# Editing a nanobody against an iron-sulfur cluster assembly protein

The target is an iron-sulfur cluster assembly protein from unclassified Candidatus Peregrinibacteria.

Target sequence: MSVYREDIIDLYKNPLNQREIQTPDIAHSGANVLCGDRVRIYLKLADNDDGKIVADASFNGEGCAISIAAASLLTEEIKGMKLEDVLGMNTESMLGILGLTLGPARIKCGVLCLETVQEGIRKVK

Starting nanobody, numbered sequentially along the chain: QVQLVESGGGLVQAGGSLRLSCAASGYSILILSLGWYRQAPGKERELVAGIRISNGATYYADSVKGRFTISRDNAKNTVYLQMNSLKPEDTAVYYCAAANIRTKEYDYWGQGTQVTVSS

Folding the sequences together gives this model.
């Protein structure tokens, strides 16, 4: 059982970016079979001089507080990022965003959203 | 609740160095960035340097680029501003501030610390 933090619970109850994007450039779903967490990621892309960037990001999902907080923070973090840079993010990136140290079982909750974003990006590239 | 306390201000000669510290308590993942603002008498506050909490990315105002360095010590919940090659124009009250991830604005402020650079 994870230690309860008020900021994680706040994001669980009042998530950032929990919404659908109309006509997204990327929409992709992921699930964590171990705990039943589900997430659907929506991205809107734009072009700049250096390639494609994330113009908007959002999600819908169900699951534990860690997975929802992670999706909230990740969708906020990747706005304005180049797709190449989003693909370069890893587990350490997500743990830094969450401000947490997670055990092996909980790491999947924290990274589901990142894996889903990256899978969505790979499918359109 | 985020609380920010500055220290390290003082009187220094032009060309000198000074290091400001900001002790943060109530630190939260709902804080997007930490930064240093300054305000000289009769002037508006200006963002001098900032650091994004999630990844450590930094911002510097053109007027201090190459002279000031912002850094963070996660273990002590402390943000530093190393100020080198100080000029009389750097004289101001320096404020530690934190940006709220929900509003995208610097909503949390310290009390300020005076930096005075004499010629």
């Amino acid at each position: 059982m994870s230690v309860y933090r008020e900021d994680i619970i706040d994001l669980y109850k009042n998530p950032l970016n929990q919404r659908e994007i109309q006509t997204p450039d990327i929409a992709h779903s992921g699930a964590n079979v171990l705990c039943g967490d589900r997430v659907r990621i929506y991205l809107k892309l734009a072009d700049n001089d250096d390639g494609k960037i994330v113009a908007d990001a959002s999600f819908n999902g169900e699951g534990c507080a860690i997975s929802i907080a992670a999706a909230s923070l990740l969708t906020e973090e990747i706005k304005g990022m180049k797709l190449e840079d989003v693909l370069g993010m890893n587990t350490e990136s997500m743990l830094g965003i969450l401000g947490l140290t997670l055990g092996p079982a909980r790491i999947k909750c924290g990274v589901l959203c990142l894996e889903t974003v990256q899978e969505g990006i790979r499918k359109v590239k | 609740q985020v609380q920010l306390v500055e220290s390290g201000g003082g009187l220094v000669q032009a060309g000198g160095s000074l290091r400001l510290s900001c002790a943060a308590s109530g630190y939260s993942i709902l804080i997007l960035s930490l930064g240093w603002y300054r305000q000289a008498p009769g002037k508006e506050r200006e963002l001098v340097a900032g650091i994004r909490i999630s990844n450590g990315a930094t911002y510097y105002a053109d007027s201090v680029k190459g002279r000031f360095t912002i850094s963070r010590d996660n273990a002590k919940n402390t943000v530093y501003l190393q100020m080198n090659s100080l000029k009389p124009e750097d004289t101001a009250v320096y404020y530690c501030a934190a940006a709220n991830i929900r509003t995208k604005e610097y909503d949390y402020w310290g009390q300020g610390t005076q930096v005075t650079v004499s010629s």

Every structure and binding effect described here is computed, and none has been measured.

## CDR2 and CDR3 at the target's neighbouring glutamates

The first trial puts serine in place of Asn55, in the binder's CDR2. The edit is predicted to be neutral, so the starting design remains the parent sequence, the best design so far and the one that receives the next edit. Asn55 hydrogen-bonds to target Glu77, which the shorter serine only grazes. Meanwhile, binder Arg52 gains a hydrogen bond to the backbone of target Glu76, which may offset the loss.

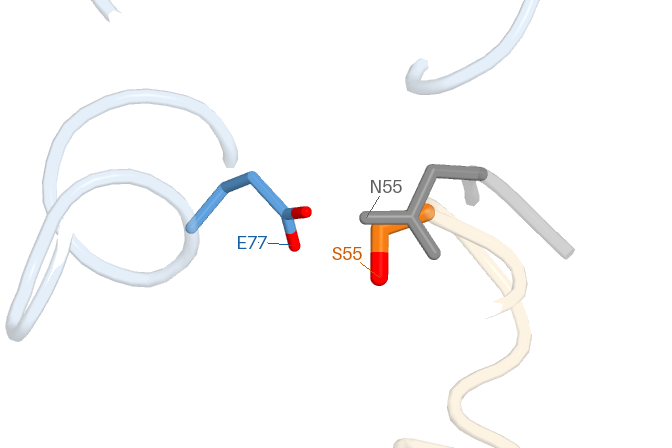
Serine in place of Asn55 beside target Glu77, with the old side chain in gray, the new one in orange and the target in blue. Each close-up shows one of several predicted models, with close polar atoms joined by dashes; only those that persist from model to model count as bonds in the text.

With glycine in place of Lys104 in the binder's CDR3, computed binding goes down, and the edit is dropped. The lysine lies against target Glu76 and forms a salt bridge with it, although it also sits near the like charge of target Lys79. The glycine variant has no reliable modelled position on the target. Losing the salt bridge, perhaps along with some loop rigidity, probably outweighs any relief from repulsion.

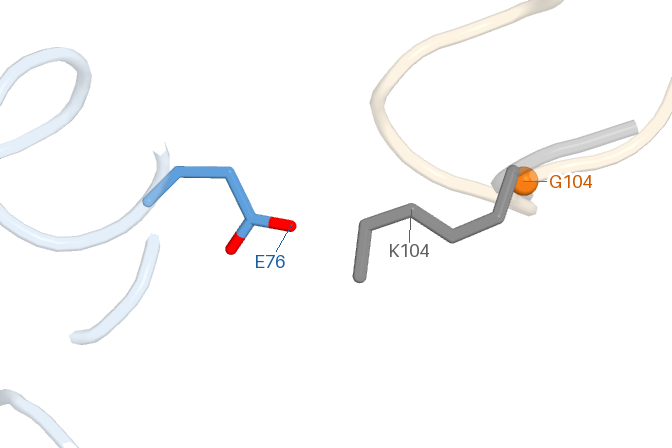
Glycine in place of Lys104, shown with target Glu76.

## CDR1 and CDR3 around the target's N-terminal helix

Isoleucine in place of Ser28, in the binder's CDR1, is predicted to be beneficial and enters the parent sequence. Serine hydrogen-bonds to target Asp7, and isoleucine bonds to the same residue through its backbone, so a polar side chain appears unnecessary. The neighbouring contacts also shift: binder Tyr27 now rests against target Asp10, while binder Leu30 withdraws from target Asp7 and Asp10. In CDR3, Lys104 is no longer close to target Lys79. The benefit may come from this reseating, since the isoleucine side chain shows no packing of its own against the target.

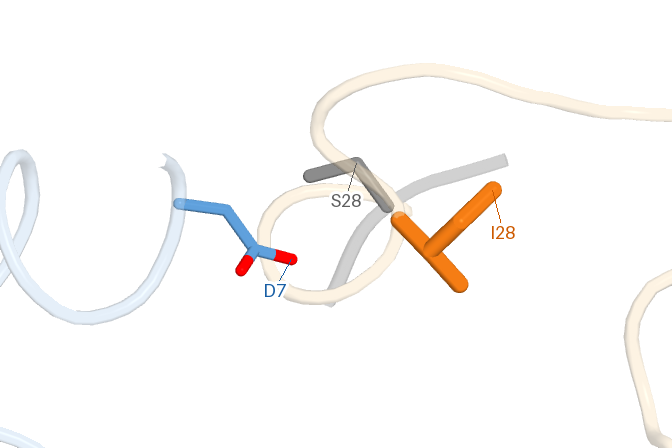
Isoleucine in place of Ser28, shown with target Asp7.

Next comes lysine in place of the binder's Tyr27. The predicted effect is strongly negative, and tyrosine stays. Its ring lies across target Glu6, Asp7 and Asp10, an acidic stretch of helix that might seem to invite a positive charge. Yet with lysine the model cannot place the binder with confidence. A broad, rigid ring probably fits this surface in a way that a flexible charged chain cannot.

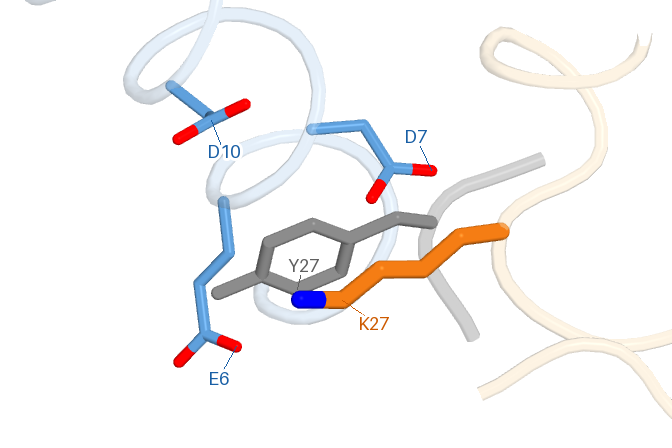
Lysine in place of Tyr27, shown with target Glu6, Asp7 and Asp10.

With leucine in place of Arg102 in the binder's CDR3, the modelled interface deteriorates, so the parent sequence is unchanged. Arginine forms a salt bridge with target Asp10 and lies against target Asn14, hydrogen-bonding to its backbone. Leucine can make no such polar interactions and settles against target Leu16.

Elsewhere, binder Tyr27, Arg52 and Ser54 gain hydrogen bonds, while binder Ile101 and Lys104 lose their packing against target Leu16 and Glu76, respectively. The new contacts apparently do not make up for the arginine's polar anchoring.

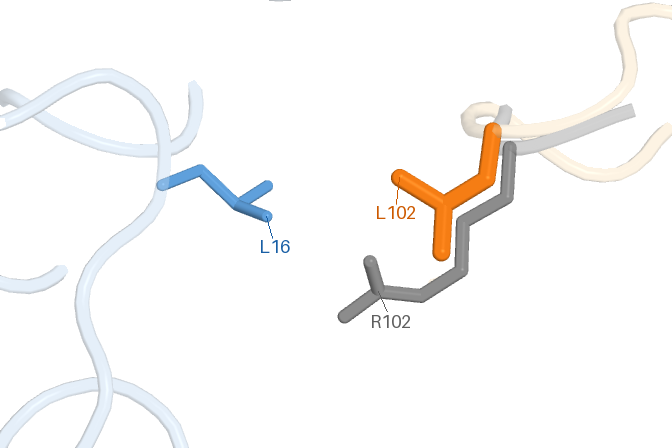
Leucine in place of Arg102 near target Leu16, with the old binder laid onto the new pose.

Serine in place of Ile29, in CDR1, makes the nanobody less likely to bind, by the model, and is set aside. Isoleucine touches target Asp7 and reaches a hydrophobic patch formed by target Ile8, Leu73 and Leu98. Serine keeps the backbone hydrogen bond to Asp7 and adds a side-chain bond to it, but gives up the packing. Covering the nonpolar patch seems to be worth more than a polar contact for which water competes.

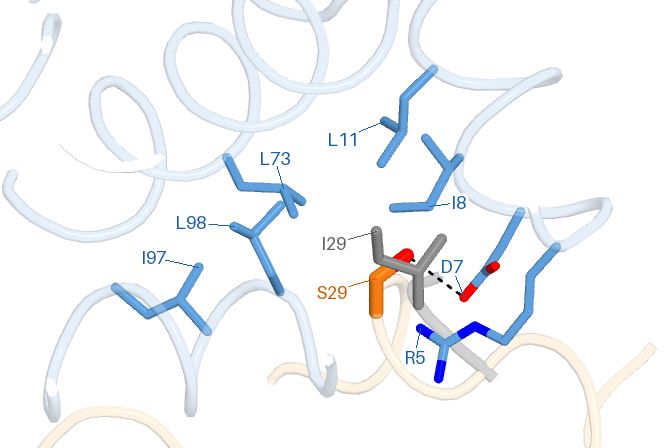
Serine in place of Ile29, among target residues including Asp7, Ile8, Leu73 and Leu98.

The next trial combines histidine in place of Ile28 in CDR1 with alanine in place of Ile101 in CDR3. Computed binding goes down sharply, and neither edit is kept. In the parent sequence, the Ile28 backbone bonds to target Asp7, and Ile101 nestles against target Leu16 and Glu76. The variant finds no dependable binding position. Alanine may leave a gap, or histidine may unsettle CDR1, but the trial cannot separate these effects.

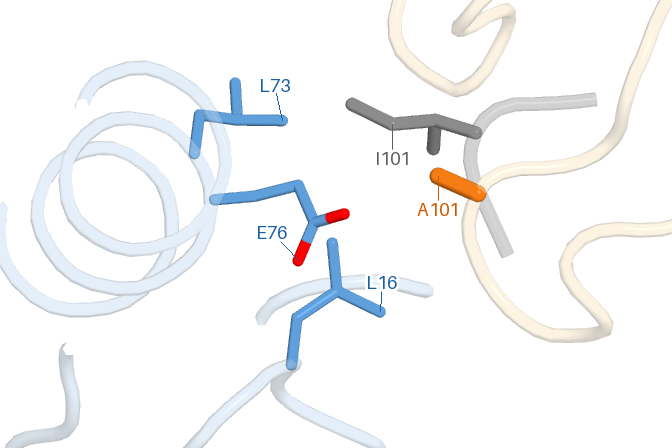
Alanine in place of Ile101, shown with target Leu16, Leu73 and Glu76.

## CDR2 and the helices it faces

With arginine in place of the binder's Ser54, the modelled interface improves greatly, and this variant becomes the parent sequence. Serine offers only a hydrogen bond to target Glu77. Arginine lies along target Glu77 and Ile97 and hydrogen-bonds to the Ile97 backbone, although binder Lys104 loses its packing against target Glu76. The advantage is probably reach: arginine's long stem supplies packing surface, while its tip donates a hydrogen bond to a part of the target that serine does not touch.

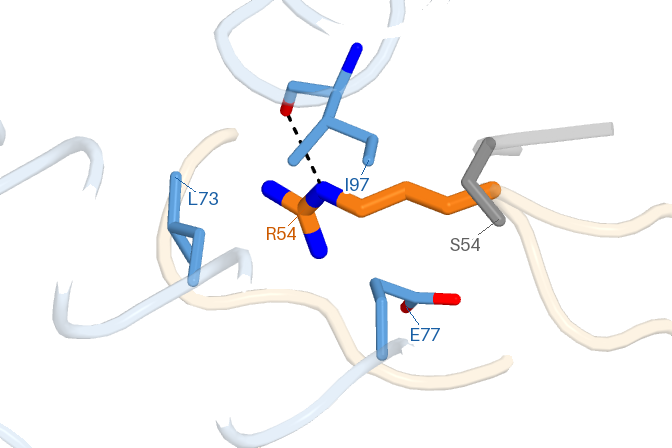
Arginine in place of Ser54, shown with target Leu73, Glu77 and Ile97.

## CDR1 side chains near target Asp10

Methionine in place of the binder's Leu30 is predicted to be highly deleterious and is discarded. Either side chain only brushes target Asp10, so the local contacts do not explain the result. The losses appear nearby: binder Tyr27 leaves target Asp10, and the backbones of binder Ile28 and Ile29 stop bonding to target Asp7. Leucine may help hold CDR1 in shape, which would make even a conservative edit costly.

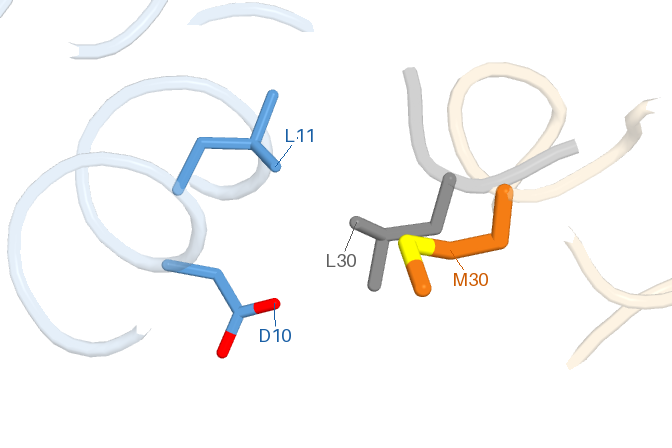
Methionine in place of Leu30, shown with target Asp10 and Leu11.

With tryptophan in place of the binder's Tyr27, computed binding stays about level, and the parent sequence retains tyrosine. Tryptophan reproduces the hydrogen bond to target Glu6 and the packing across target Glu6, Asp7 and Asp10, while binder Ile29 loses touch with target Ile8. Set beside the lysine trial, this suggests that an aromatic ring with a hydrogen-bond donor suits the site and that extra size adds little.

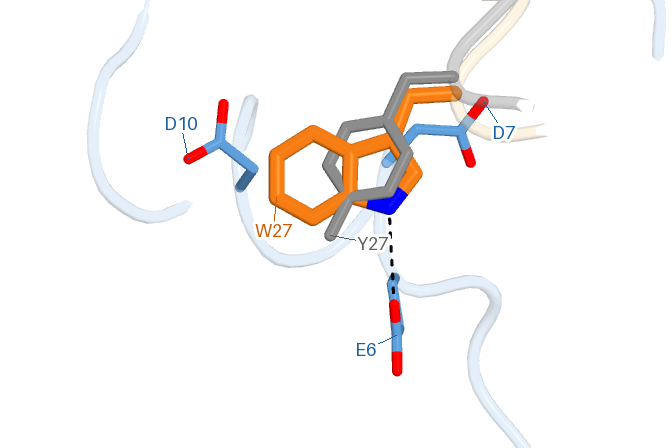
Tryptophan in place of Tyr27, shown with target Glu6, Asp7 and Asp10.

## The acidic residues and the hydrophobic patch

One trial pairs alanine in place of Arg52 with lysine in place of Arg54, both in the binder's CDR2. The predicted effect is negative and large, so both arginines remain. Alanine gives up the salt bridge to target Glu77 and makes no lasting contact. Lysine still lies against Glu77 but loses the packing and hydrogen bond at target Ile97. A positive charge alone thus does not reproduce the contacts of Arg54 in this variant, though either edit could account for much of the decline.

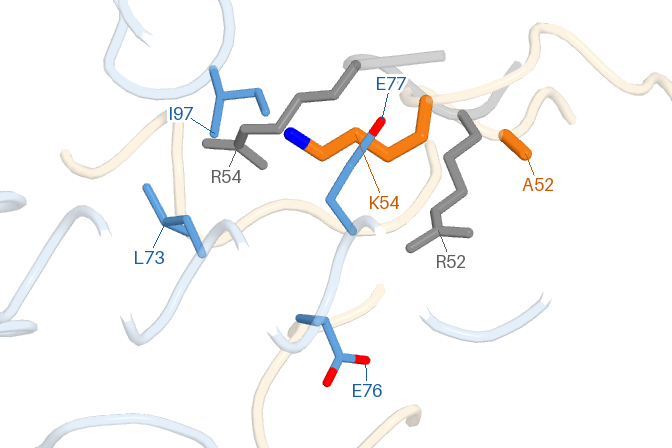
Alanine in place of Arg52 and lysine in place of Arg54, shown with target Leu73, Glu76, Glu77 and Ile97.

Valine in place of Tyr27 in CDR1, together with arginine in place of Lys104 in CDR3, leaves the nanobody far less likely to bind, by the model. Neither is carried forward. In the parent sequence, Tyr27 covers the acidic helix and bonds to target Glu6, and Lys104 pairs with target Glu76. The variant's placement is too uncertain for its contacts to be read. Valine lacks the ring and hydroxyl, making it a plausible cause, but arginine changes the geometry of the charge and may also contribute.

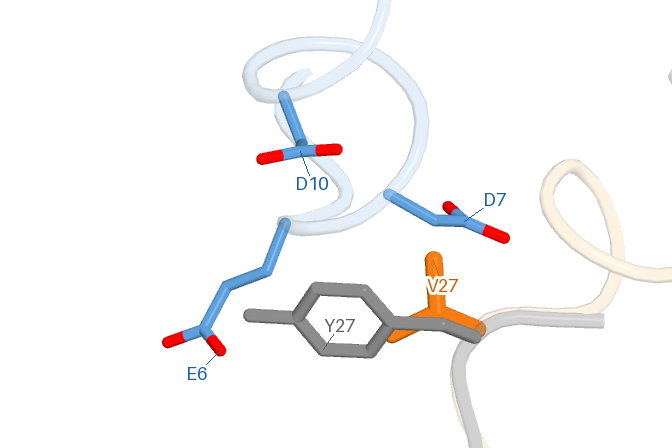
Valine in place of Tyr27 near target Glu6, Asp7 and Asp10, with the variant laid onto the earlier design's pose.

Methionine in place of Ile29 in CDR1 is tried with glutamate in place of Ala99 in CDR3. Computed binding goes up, and both edits join the parent sequence. Methionine preserves the backbone bond to target Asp7 and the packing against target Asp7, Ile8, Leu11 and Leu73, and it extends to target Leu98 and Leu100. Binder Leu30 also comes to rest against target Leu11.

Neither alanine nor glutamate at binder position 99 contacts the target consistently. Fuller coverage of the hydrophobic patch by the longer, flexible methionine is therefore the likelier explanation, although no variant isolates it.

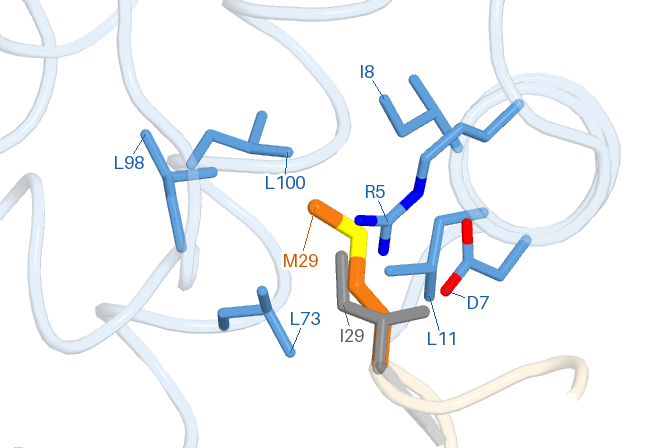
Methionine in place of Ile29, among target residues including Ile8, Leu11, Leu73, Leu98 and Leu100.

With histidine in place of both Arg52 in CDR2 and Arg102 in CDR3, the modelled interface deteriorates severely, and the parent sequence stands. Binder His52 scarcely reaches target Glu77, where arginine forms a salt bridge. Binder His102 still touches target Asn14 but loses the bond to its backbone, and the salt bridge to target Asp10 becomes a hydrogen bond. Binder Leu30 also takes over from Tyr27 in packing against that aspartate. Histidine is shorter than arginine and mostly uncharged at neutral pH, which probably explains the decline, though each edit's share is unknown.

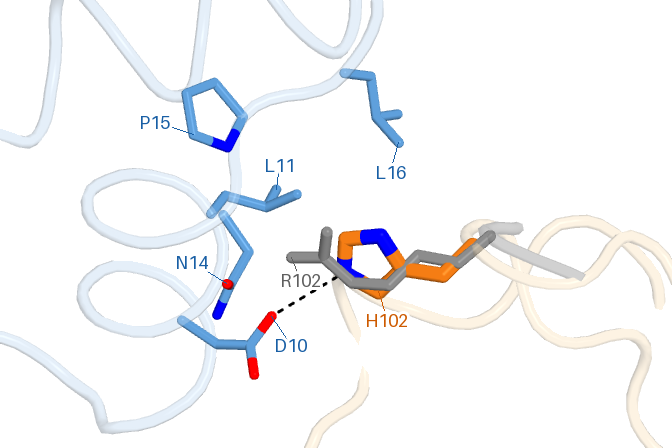
Histidine in place of Arg102, shown with target Asp10, Leu11, Asn14, Pro15 and Leu16.

Threonine in place of the binder's Lys104 is predicted to be strongly deleterious and is not adopted. Lysine forms a salt bridge with target Glu76, which short, uncharged threonine cannot supply, and the model settles on no trustworthy arrangement of the complex. Together with the glycine trial, this suggests that the charge pair helps position the binder.

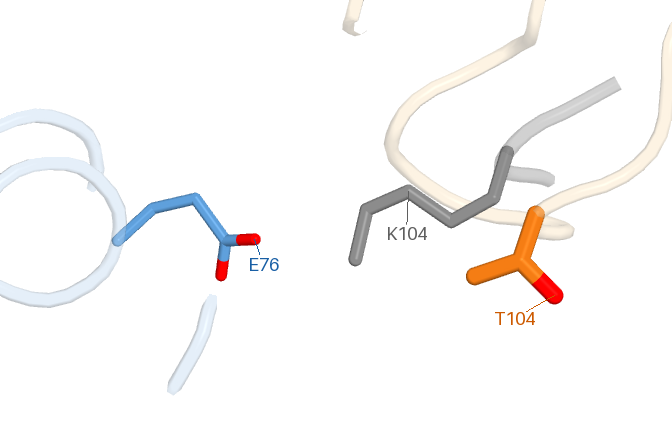
Threonine in place of Lys104, shown with target Glu76.

## The whole interface

The best design carries isoleucine in place of Ser28, methionine in place of Ile29, arginine in place of Ser54 and glutamate in place of Ala99. Its computed binding is far above that of the starting nanobody, and its interface is predicted with confidence.

Final sequence: QVQLVESGGGLVQAGGSLRLSCAASGYIMLILSLGWYRQAPGKERELVAGIRIRNGATYYADSVKGRFTISRDNAKNTVYLQMNSLKPEDTAVYYCAAENIRTKEYDYWGQGTQVTVSS

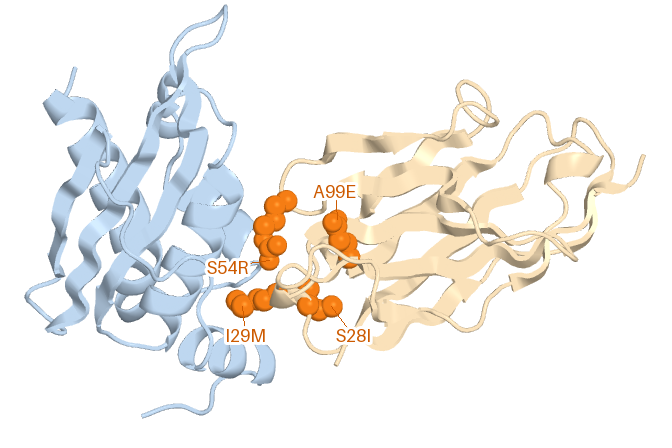
The whole final complex, with the target in pale blue, the binder in pale orange and the side chains that differ from the start as orange spheres.

The predictions favor a binder that covers the target's hydrophobic patch and meets the nearby acidic residues with long, positive side chains. In CDR1, they favor an aromatic hydrogen-bond donor at position 27, either tyrosine or tryptophan, and a long hydrophobic side chain at position 29 that reaches target Ile8, Leu11, Leu73, Leu98 and Leu100. Binder Ile28 and Leu30 seem to support a loop shape whose backbone bonds to target Asp7.

In CDR2 and CDR3, the favored salt bridges join binder Arg52 to target Glu77, binder Arg102 to target Asp10 and binder Lys104 to target Glu76. Binder Arg54 stretches across target Leu73, Glu77 and Ile97, and binder Ile101 rests against target Leu16 and Glu76.

The predictions argue against shortening or neutralizing the salt-bridging side chains, putting a small polar residue at binder position 29, or treating binder Leu30 as free to change because it touches little. They also caution against matching by charge alone: at binder position 27, they favor a ring over lysine even though the target surface is acidic.